Mutating a minibinder against an acyl carrier protein

The target was an acyl carrier protein from an unclassified Micromonospora.

Target sequence: MTDEIRAFLLAALTEMKYDVGDVDDDTVFGPAGLDVDSLGLAELAVRVEDRFGVAFDDDEAEELAMMTVGEFSRAVAARIAPASAH

Starting minibinder: MSEEEARELLQEIIEEAREDLREIKRMLKKSSDEEDREFLLRIALRLLRRFLRLKFFLKRTYPSDDFVAFVDGEAVDVKEEFEEVFFQ

The predicted pose of the binder on its target:
Amino acid sequence: MTDEIRAFLLAALTEMKYDVGDVDDDTVFGPAGLDVDSLGLAELAVRVEDRFGVAFDDDEAEELAMMTVGEFSRAVAARIAPASAH
Amino acid sequence: MSEEEARELLQEIIEEAREDLREIKRMLKKSSDEEDREFLLRIALRLLRRFLRLKFFLKRTYPSDDFVAFVDGEAVDVKEEFEEVFFQ
């Protein structure tokens, strides 16, 4: 599940014209890493919500810039696991 | 909800967002305080996320080509208006 989420994130970032060639689980979304702007982060968060059936409150969506790809992928997976344990 | 009702709902939410964005732009022009500006931009991002959630919901619920094109066209205009807030 985390691998699927990671792949989705990389695909979405590519569609938004970000260079993902050097991205790994330790890469931060914001200025320290991918430098995804605030509008891109909002789009990414909502795409993930829609694709995986999860929800982020506004505080969680705002924190995305400081998270790594791995951290966010695991956070999404944790929200899916309780809903899809069957 | 009918597709026609969904078109009306989308347009109502867009108009509300435009009104809120106009007020945010006025307040940003008046403020030089970085903390106030960050707060206003956070509010704009909350409006954007709410709009994007509606966009995806409507496209998933009414997947006809005509309706999807309508939603996507409206979304382009709305995102441009949000960009004006963030990138002037």

Every structure and binding outcome described here came from computation, and nothing was measured.

The first design, L52V+E83R, was predicted to weaken binding greatly relative to the starting minibinder. Leu52, in the binder's second helix, had rested against the target's Glu43 and Val46, while Glu83, in the third helix, had touched target Leu39. The mutant had no reliable pose, so its contacts could not be read. Valine's shorter reach or the reversed charge could have been responsible.

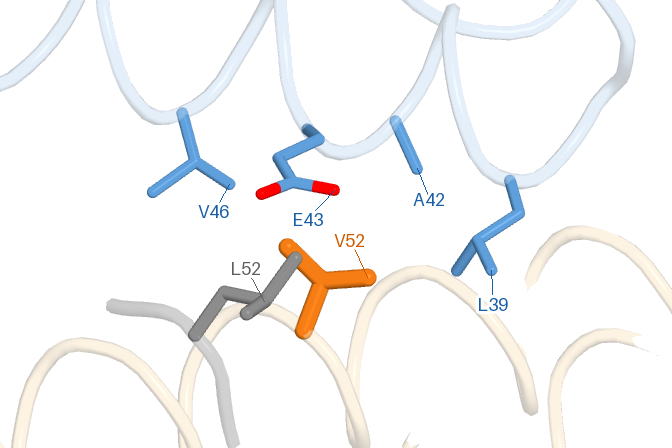
L52V near target Leu39, Ala42, Glu43 and Val46, with the old side chain gray, the new one orange and target residues blue. Each close-up shows one of several predicted models, with close polar atoms joined by dashes; the text goes by what most predictions agree on, which may be fewer bonds.

K55G+F56Y, in the second helix, left predicted binding about the same. Glycine gave up Lys55's salt bridge to target Glu43. Tyr56 kept the phenylalanine's packing against target Val46, Arg47 and Asp50 and added hydrogen bonds to Glu43 and Arg47, so gains and losses may have canceled. The starting design remained the running best.

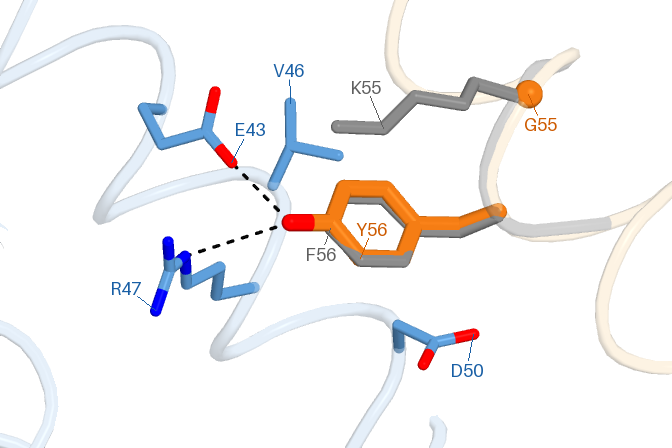
F56Y and K55G beside target Glu43, Val46, Arg47 and Asp50.

A69S+K79M, in the third helix, was computed to be roughly neutral and was not kept. Neither alanine nor serine at 69 made steady contact with the target. Lys79 had formed a salt bridge with target Glu43, whereas methionine only grazed Leu39, suggesting that this bridge was dispensable.

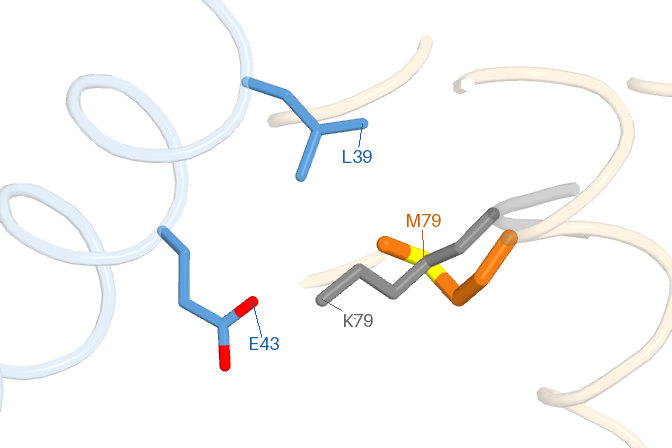
K79M with target Leu39 and Glu43.

L45F+R53Q, in the second helix, also made little difference to predicted binding. Leu45 had touched only target Ser38, and the larger phenylalanine reached Leu41, Ala42, Ala61 and Glu62 as well. Gln53 stayed against target Val46, but replaced arginine's salt bridge to Glu49 with a hydrogen bond and lost the bond to the backbone of target Phe56. The binder's Phe86 and Phe87 also left target Leu39. Broader contact in one place brought no net gain.

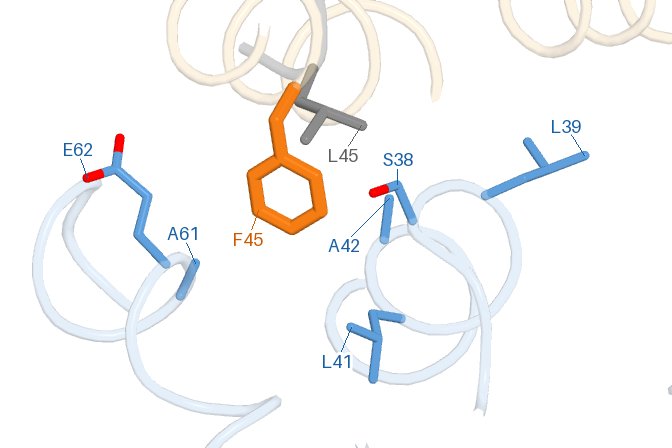
L45F among target Ser38, Leu41, Ala42, Ala61 and Glu62.

L52V+F87L was computed to be strongly unfavorable, and no dependable pose emerged. It shortened Leu52 and removed the third-helix ring that had lain against target Asp37 and Leu39. Two designs containing L52V had now lost their pose. That cast suspicion on valine, which is shorter than leucine and less suited to a helix, although it was never tested alone.

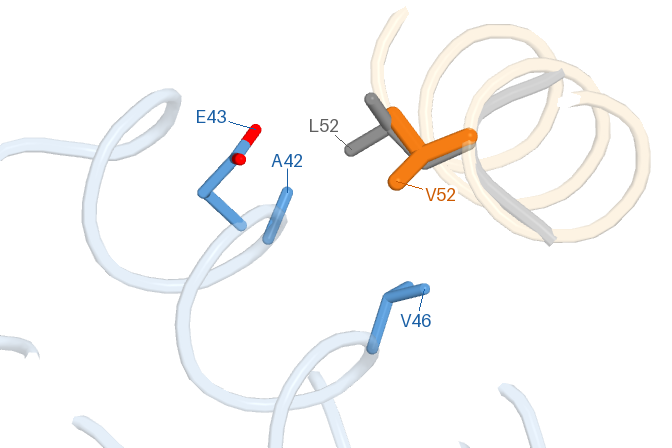
L52V facing target Ala42, Glu43 and Val46.

R60L+K79L was predicted to weaken binding sharply. Leucines could not reproduce the salt bridges from Arg60, in the second helix, to target Asp50 and from Lys79 to target Glu43, and the binder could not be placed with confidence. Since losing the Lys79 bridge had been tolerated earlier, Arg60 seemed the likelier cause.

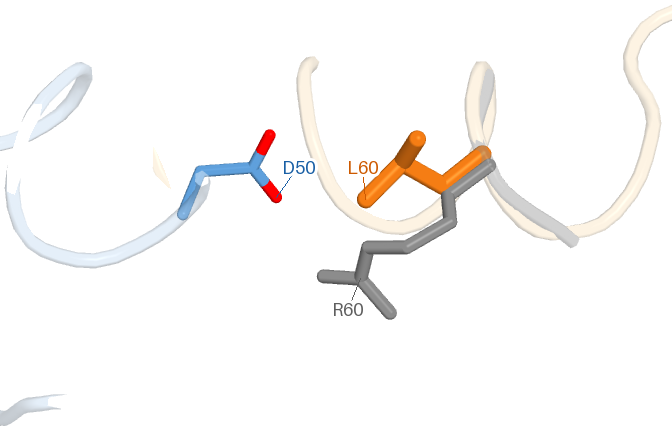
R60L near target Asp50, with the variant laid onto the earlier design's pose.

L48Y+F56Y was predicted to strengthen binding and became the running best. In the second helix, Leu48 had touched target Leu39, and tyrosine extended that contact to Ala42. Tyr56 again added hydrogen bonds to target Glu43 and Arg47 while preserving the ring's packing. Elsewhere, the binder's Phe82 met target Leu39 and Lys79 lost its salt bridge. Tyrosine plausibly suited both sites by offering a broad ring and, at 56, a hydroxyl for charged neighbors, but the credit could not be divided.

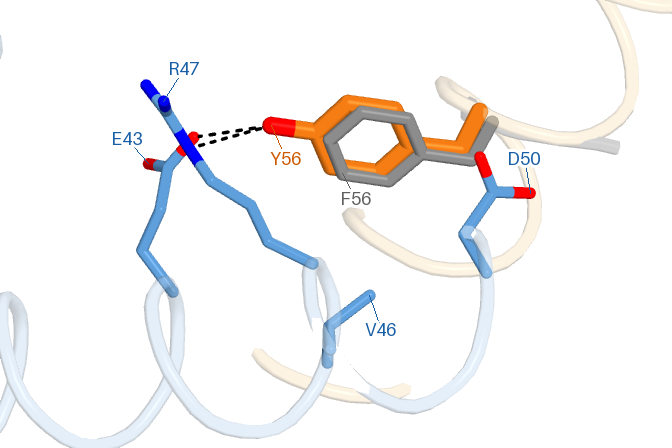
F56Y with target Glu43, Val46, Arg47 and Asp50.

Against this new running best, R42K+Y56V was computed to be unfavorable. Lys42, in the second helix, lay against target Glu62 much as arginine had. Val56, however, touched only target Asp50, giving up both hydrogen bonds and the packing on Val46 and Arg47. The contacts pointed to valine being too small to span this patch, though the lysine may also have contributed.

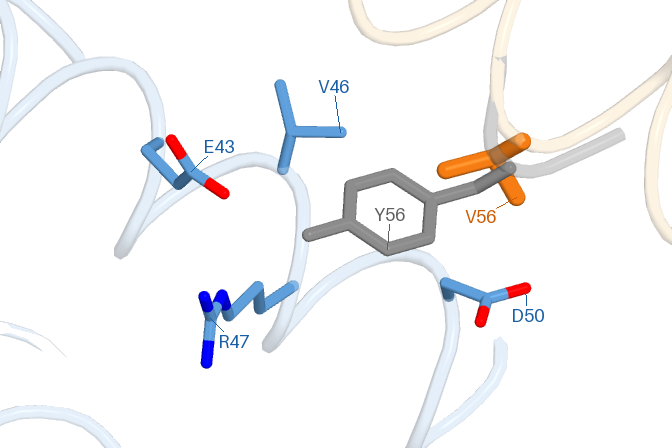
Y56V beside target Glu43, Val46, Arg47 and Asp50.

Predicted binding weakened with R60E+E83Y. Glutamate at 60 replaced the salt bridge to target Asp50 with two negative charges close together. Tyr83 touched target Leu39, as Glu83 had, without finding another partner. Repulsion was the simplest explanation, consistent with the earlier hint that position 60 benefited from a positive charge.

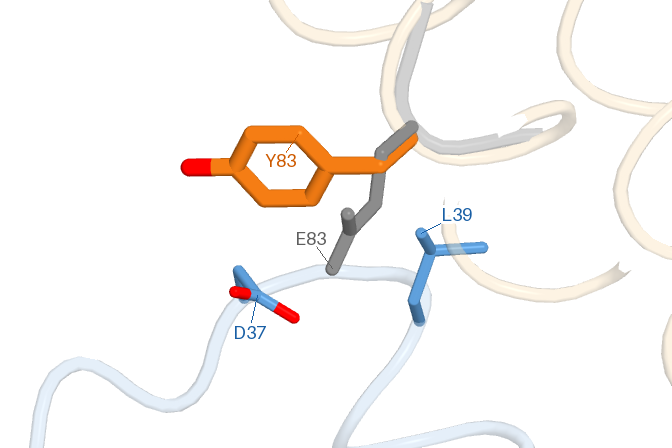
E83Y near target Asp37 and Leu39.

E83K+F87K left computed binding essentially unchanged and was not carried forward. Lys83 still lay against target Leu39, probably through the nonpolar stem that lysine and glutamate share. Lys87 lost phenylalanine's contacts with target Asp37 and Leu39, and the binder's Tyr56 lost its hydrogen bond to target Arg47. This end of the third helix appeared fairly forgiving.

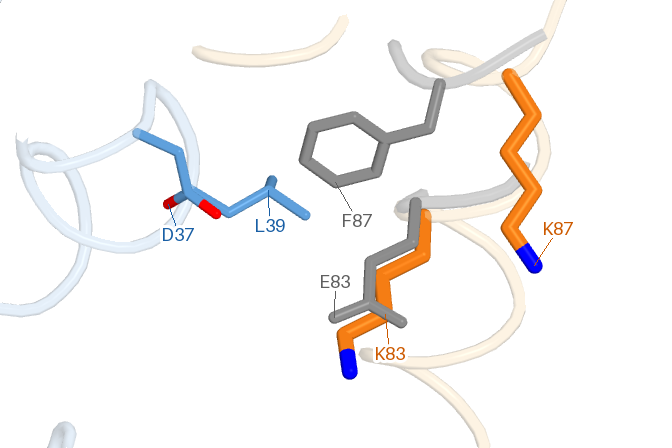
E83K and F87K with target Asp37 and Leu39.

R49K+Y56W was predicted to weaken binding. Arg49, in the second helix, had lain across target Ala42, Val46 and Ala61 while forming a salt bridge with Asp58. Lysine kept the bridge but no longer reached Ala61. Trp56 touched only target Arg47 and made neither of tyrosine's hydrogen bonds, and the binder's Tyr48 lost target Ala42. Both replacements were chemically conservative, yet each appeared to fit less well.

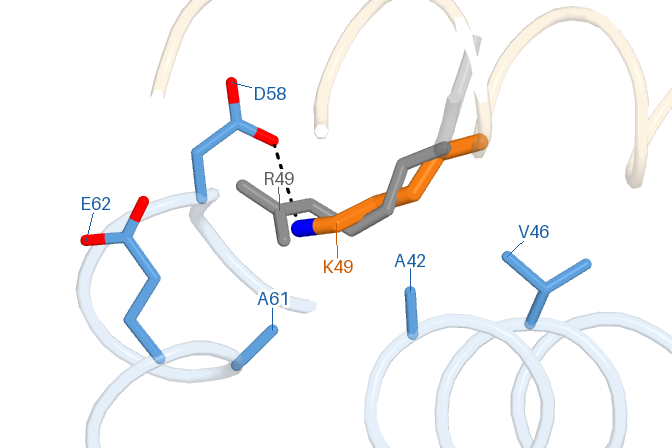
R49K among target Ala42, Val46, Asp58, Ala61 and Glu62.

L52F+F87L was computed to be unfavorable. Phe52 touched the same target residues as leucine, Glu43 and Val46, but the binder's nearby Lys55 lost its salt bridge to Glu43. Leu87 made no steady contact. Because losing the Phe87 contacts had just been tolerated, crowding by the ring at 52 was a reasonable, though unproven, explanation.

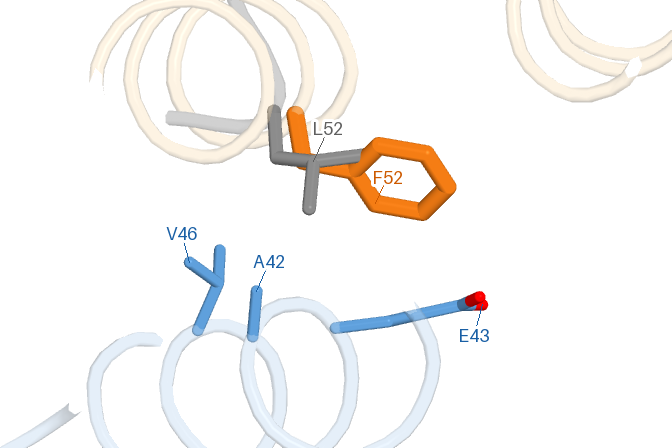
L52F against target Ala42, Glu43 and Val46.

R53F+F87L brought a large predicted loss of binding. Arg53 had packed against target Val46, formed a salt bridge with Glu49 and donated a hydrogen bond to the backbone of target Phe56. Phenylalanine merely brushed Val46, and Leu87 again lacked a steady partner. The binder's Arg49 took over the backbone bond, apparently without making up the loss. Together with the tolerated glutamine, this suggested that position 53 needed a polar group for target Glu49.

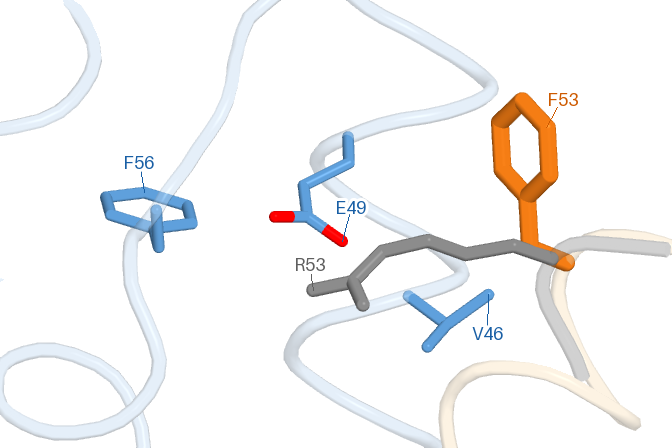
R53F near target Val46, Glu49 and Phe56.

R46K+Y48I was predicted to weaken binding. Arg46, in the second helix, had formed a salt bridge with target Asp58, whereas lysine only lay against it. Ile48 kept target Leu39 but lost Ala42, and the binder's Phe87 slipped off target Asp37. The result fitted a benefit from tyrosine's reach at 48, although the lysine could have shared the blame.

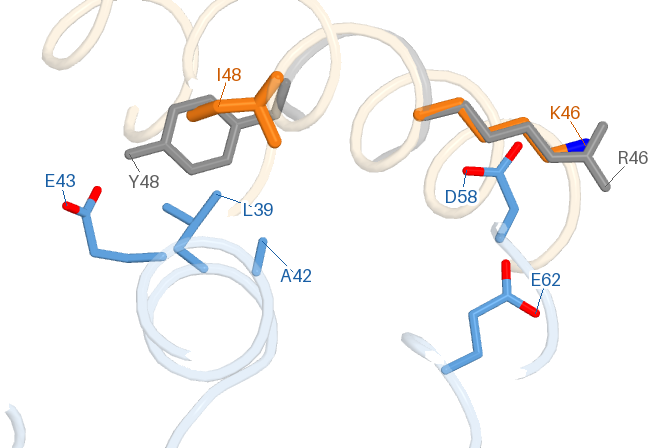
Y48I and R46K with target Leu39, Ala42, Glu43, Asp58 and Glu62.

R46S+F86A was computed to be favorable and became the running best, retaining Tyr48 and Tyr56. Ser46 replaced arginine's packing and salt bridge at target Asp58 with a hydrogen bond. In the third helix, Phe86 had rested on target Leu39, while alanine only skimmed Ser38 and Leu39. These smaller contacts did not readily explain the gain. Removing bulk may have let the helices settle, since the binder's Arg42 now formed salt bridges with target Asp59 and Glu62, and its Leu52 also touched target Ala42.

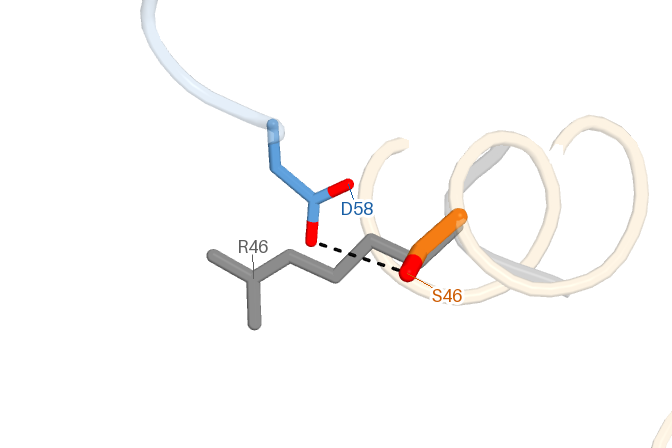
R46S beside target Asp58.

L45F+R49M was predicted to weaken binding greatly compared with that design. Phe45 again spread beyond target Ser38, reaching Ala42, Ala61 and Glu62. Met49 preserved arginine's packing against target Ala42, Val46, Asp58 and Ala61 but could not form the salt bridge to Asp58, which the binder's Arg53 picked up. As L45F had appeared in a neutral design, the missing charge at 49 was the stronger suspect.

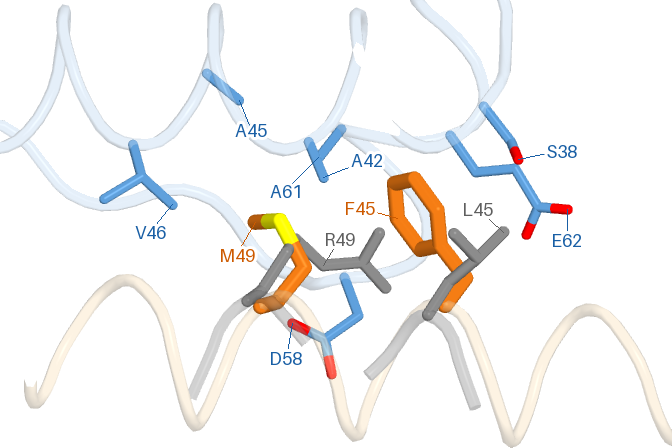
R49M and L45F among target Ser38, Ala42, Val46, Asp58, Ala61 and Glu62.

L52Y+E83F was computed to be highly unfavorable, with no trustworthy pose. It put aromatic rings where Leu52 had nestled against target Ala42, Glu43 and Val46 and where Glu83 had touched Leu39. Every design that replaced Leu52, with something smaller or larger, had fared worse. This suggested a tight fit, although each had carried a second mutation.

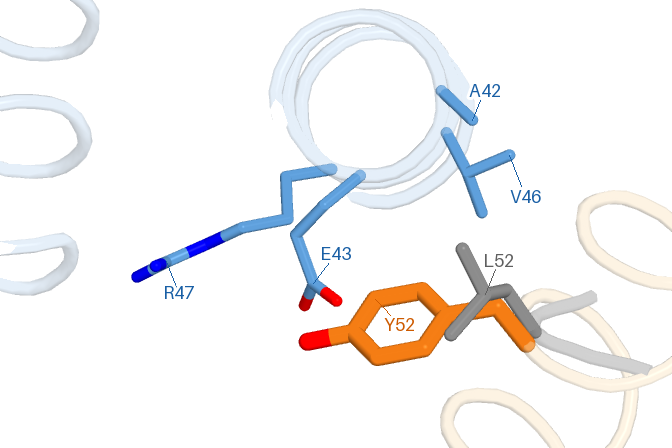
L52Y near target Ala42, Glu43, Val46 and Arg47, with the variant laid onto the earlier design's pose.

R42K+S46K was predicted to weaken binding. Lys42 stayed against target Glu62 but lost arginine's salt bridges to Asp59 and Glu62. Lys46 exchanged serine's hydrogen bond for packing and a salt bridge with target Asp58. The new bridge was not enough, perhaps because arginine's broad tip at 42 could engage two acids more readily than lysine, or because a long side chain suited 46 poorly.

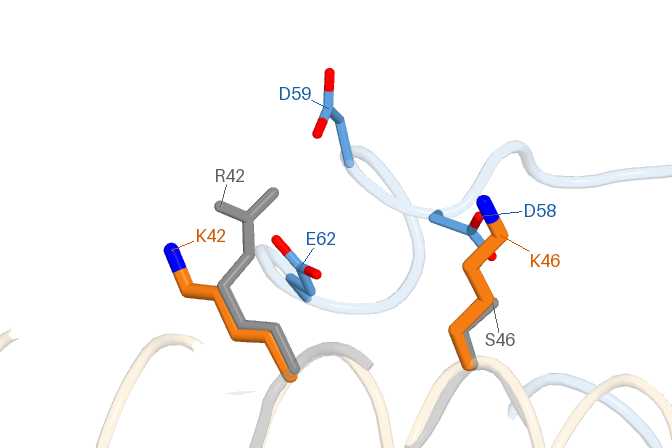
R42K and S46K with target Asp58, Asp59 and Glu62.

The best design overall carried R46S+L48Y+F56Y+F86A. It was predicted to bind far more strongly than the starting minibinder, and its interface was modeled with confidence.

Final sequence: MSEEEARELLQEIIEEAREDLREIKRMLKKSSDEEDREFLLRIALSLYRRFLRLKYFLKRTYPSDDFVAFVDGEAVDVKEEFEEVAFQ

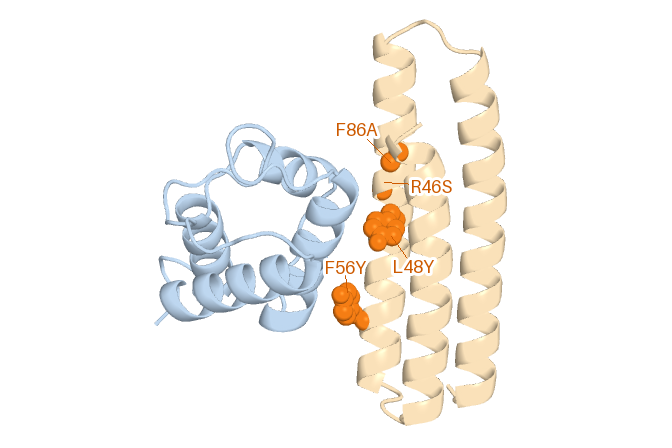
The final complex, with the target pale blue, the binder pale orange and side chains that differ from the start as orange spheres.

The predictions favored a binder whose second helix covered the target's nonpolar Leu39, Ala42 and Val46 and met the surrounding acids with well-placed polar groups. At the center, they favored leucine at binder position 52, flanked by tyrosine at 48 to reach target Leu39 and Ala42, and tyrosine at 56 to pack along Val46, Arg47 and Asp50 and hydrogen bond to Glu43. Around these, they favored arginine at 42 for target Asp59 and Glu62, at 49 for Asp58, and at 60 for Asp50. Position 53 appeared to need arginine, or at least a polar partner for target Glu49. Small residues at 46 and 86 were favored as a pair, while the third helix's contacts from 79 and 87 seemed dispensable.

The predictions argued against resizing Leu52, replacing Tyr56 with valine or tryptophan, putting nonpolar residues at 49, 53 or 60, placing an acid opposite target Asp50, and treating lysine as interchangeable with arginine. Because all mutations came in pairs, these preferences for individual positions remained inferences.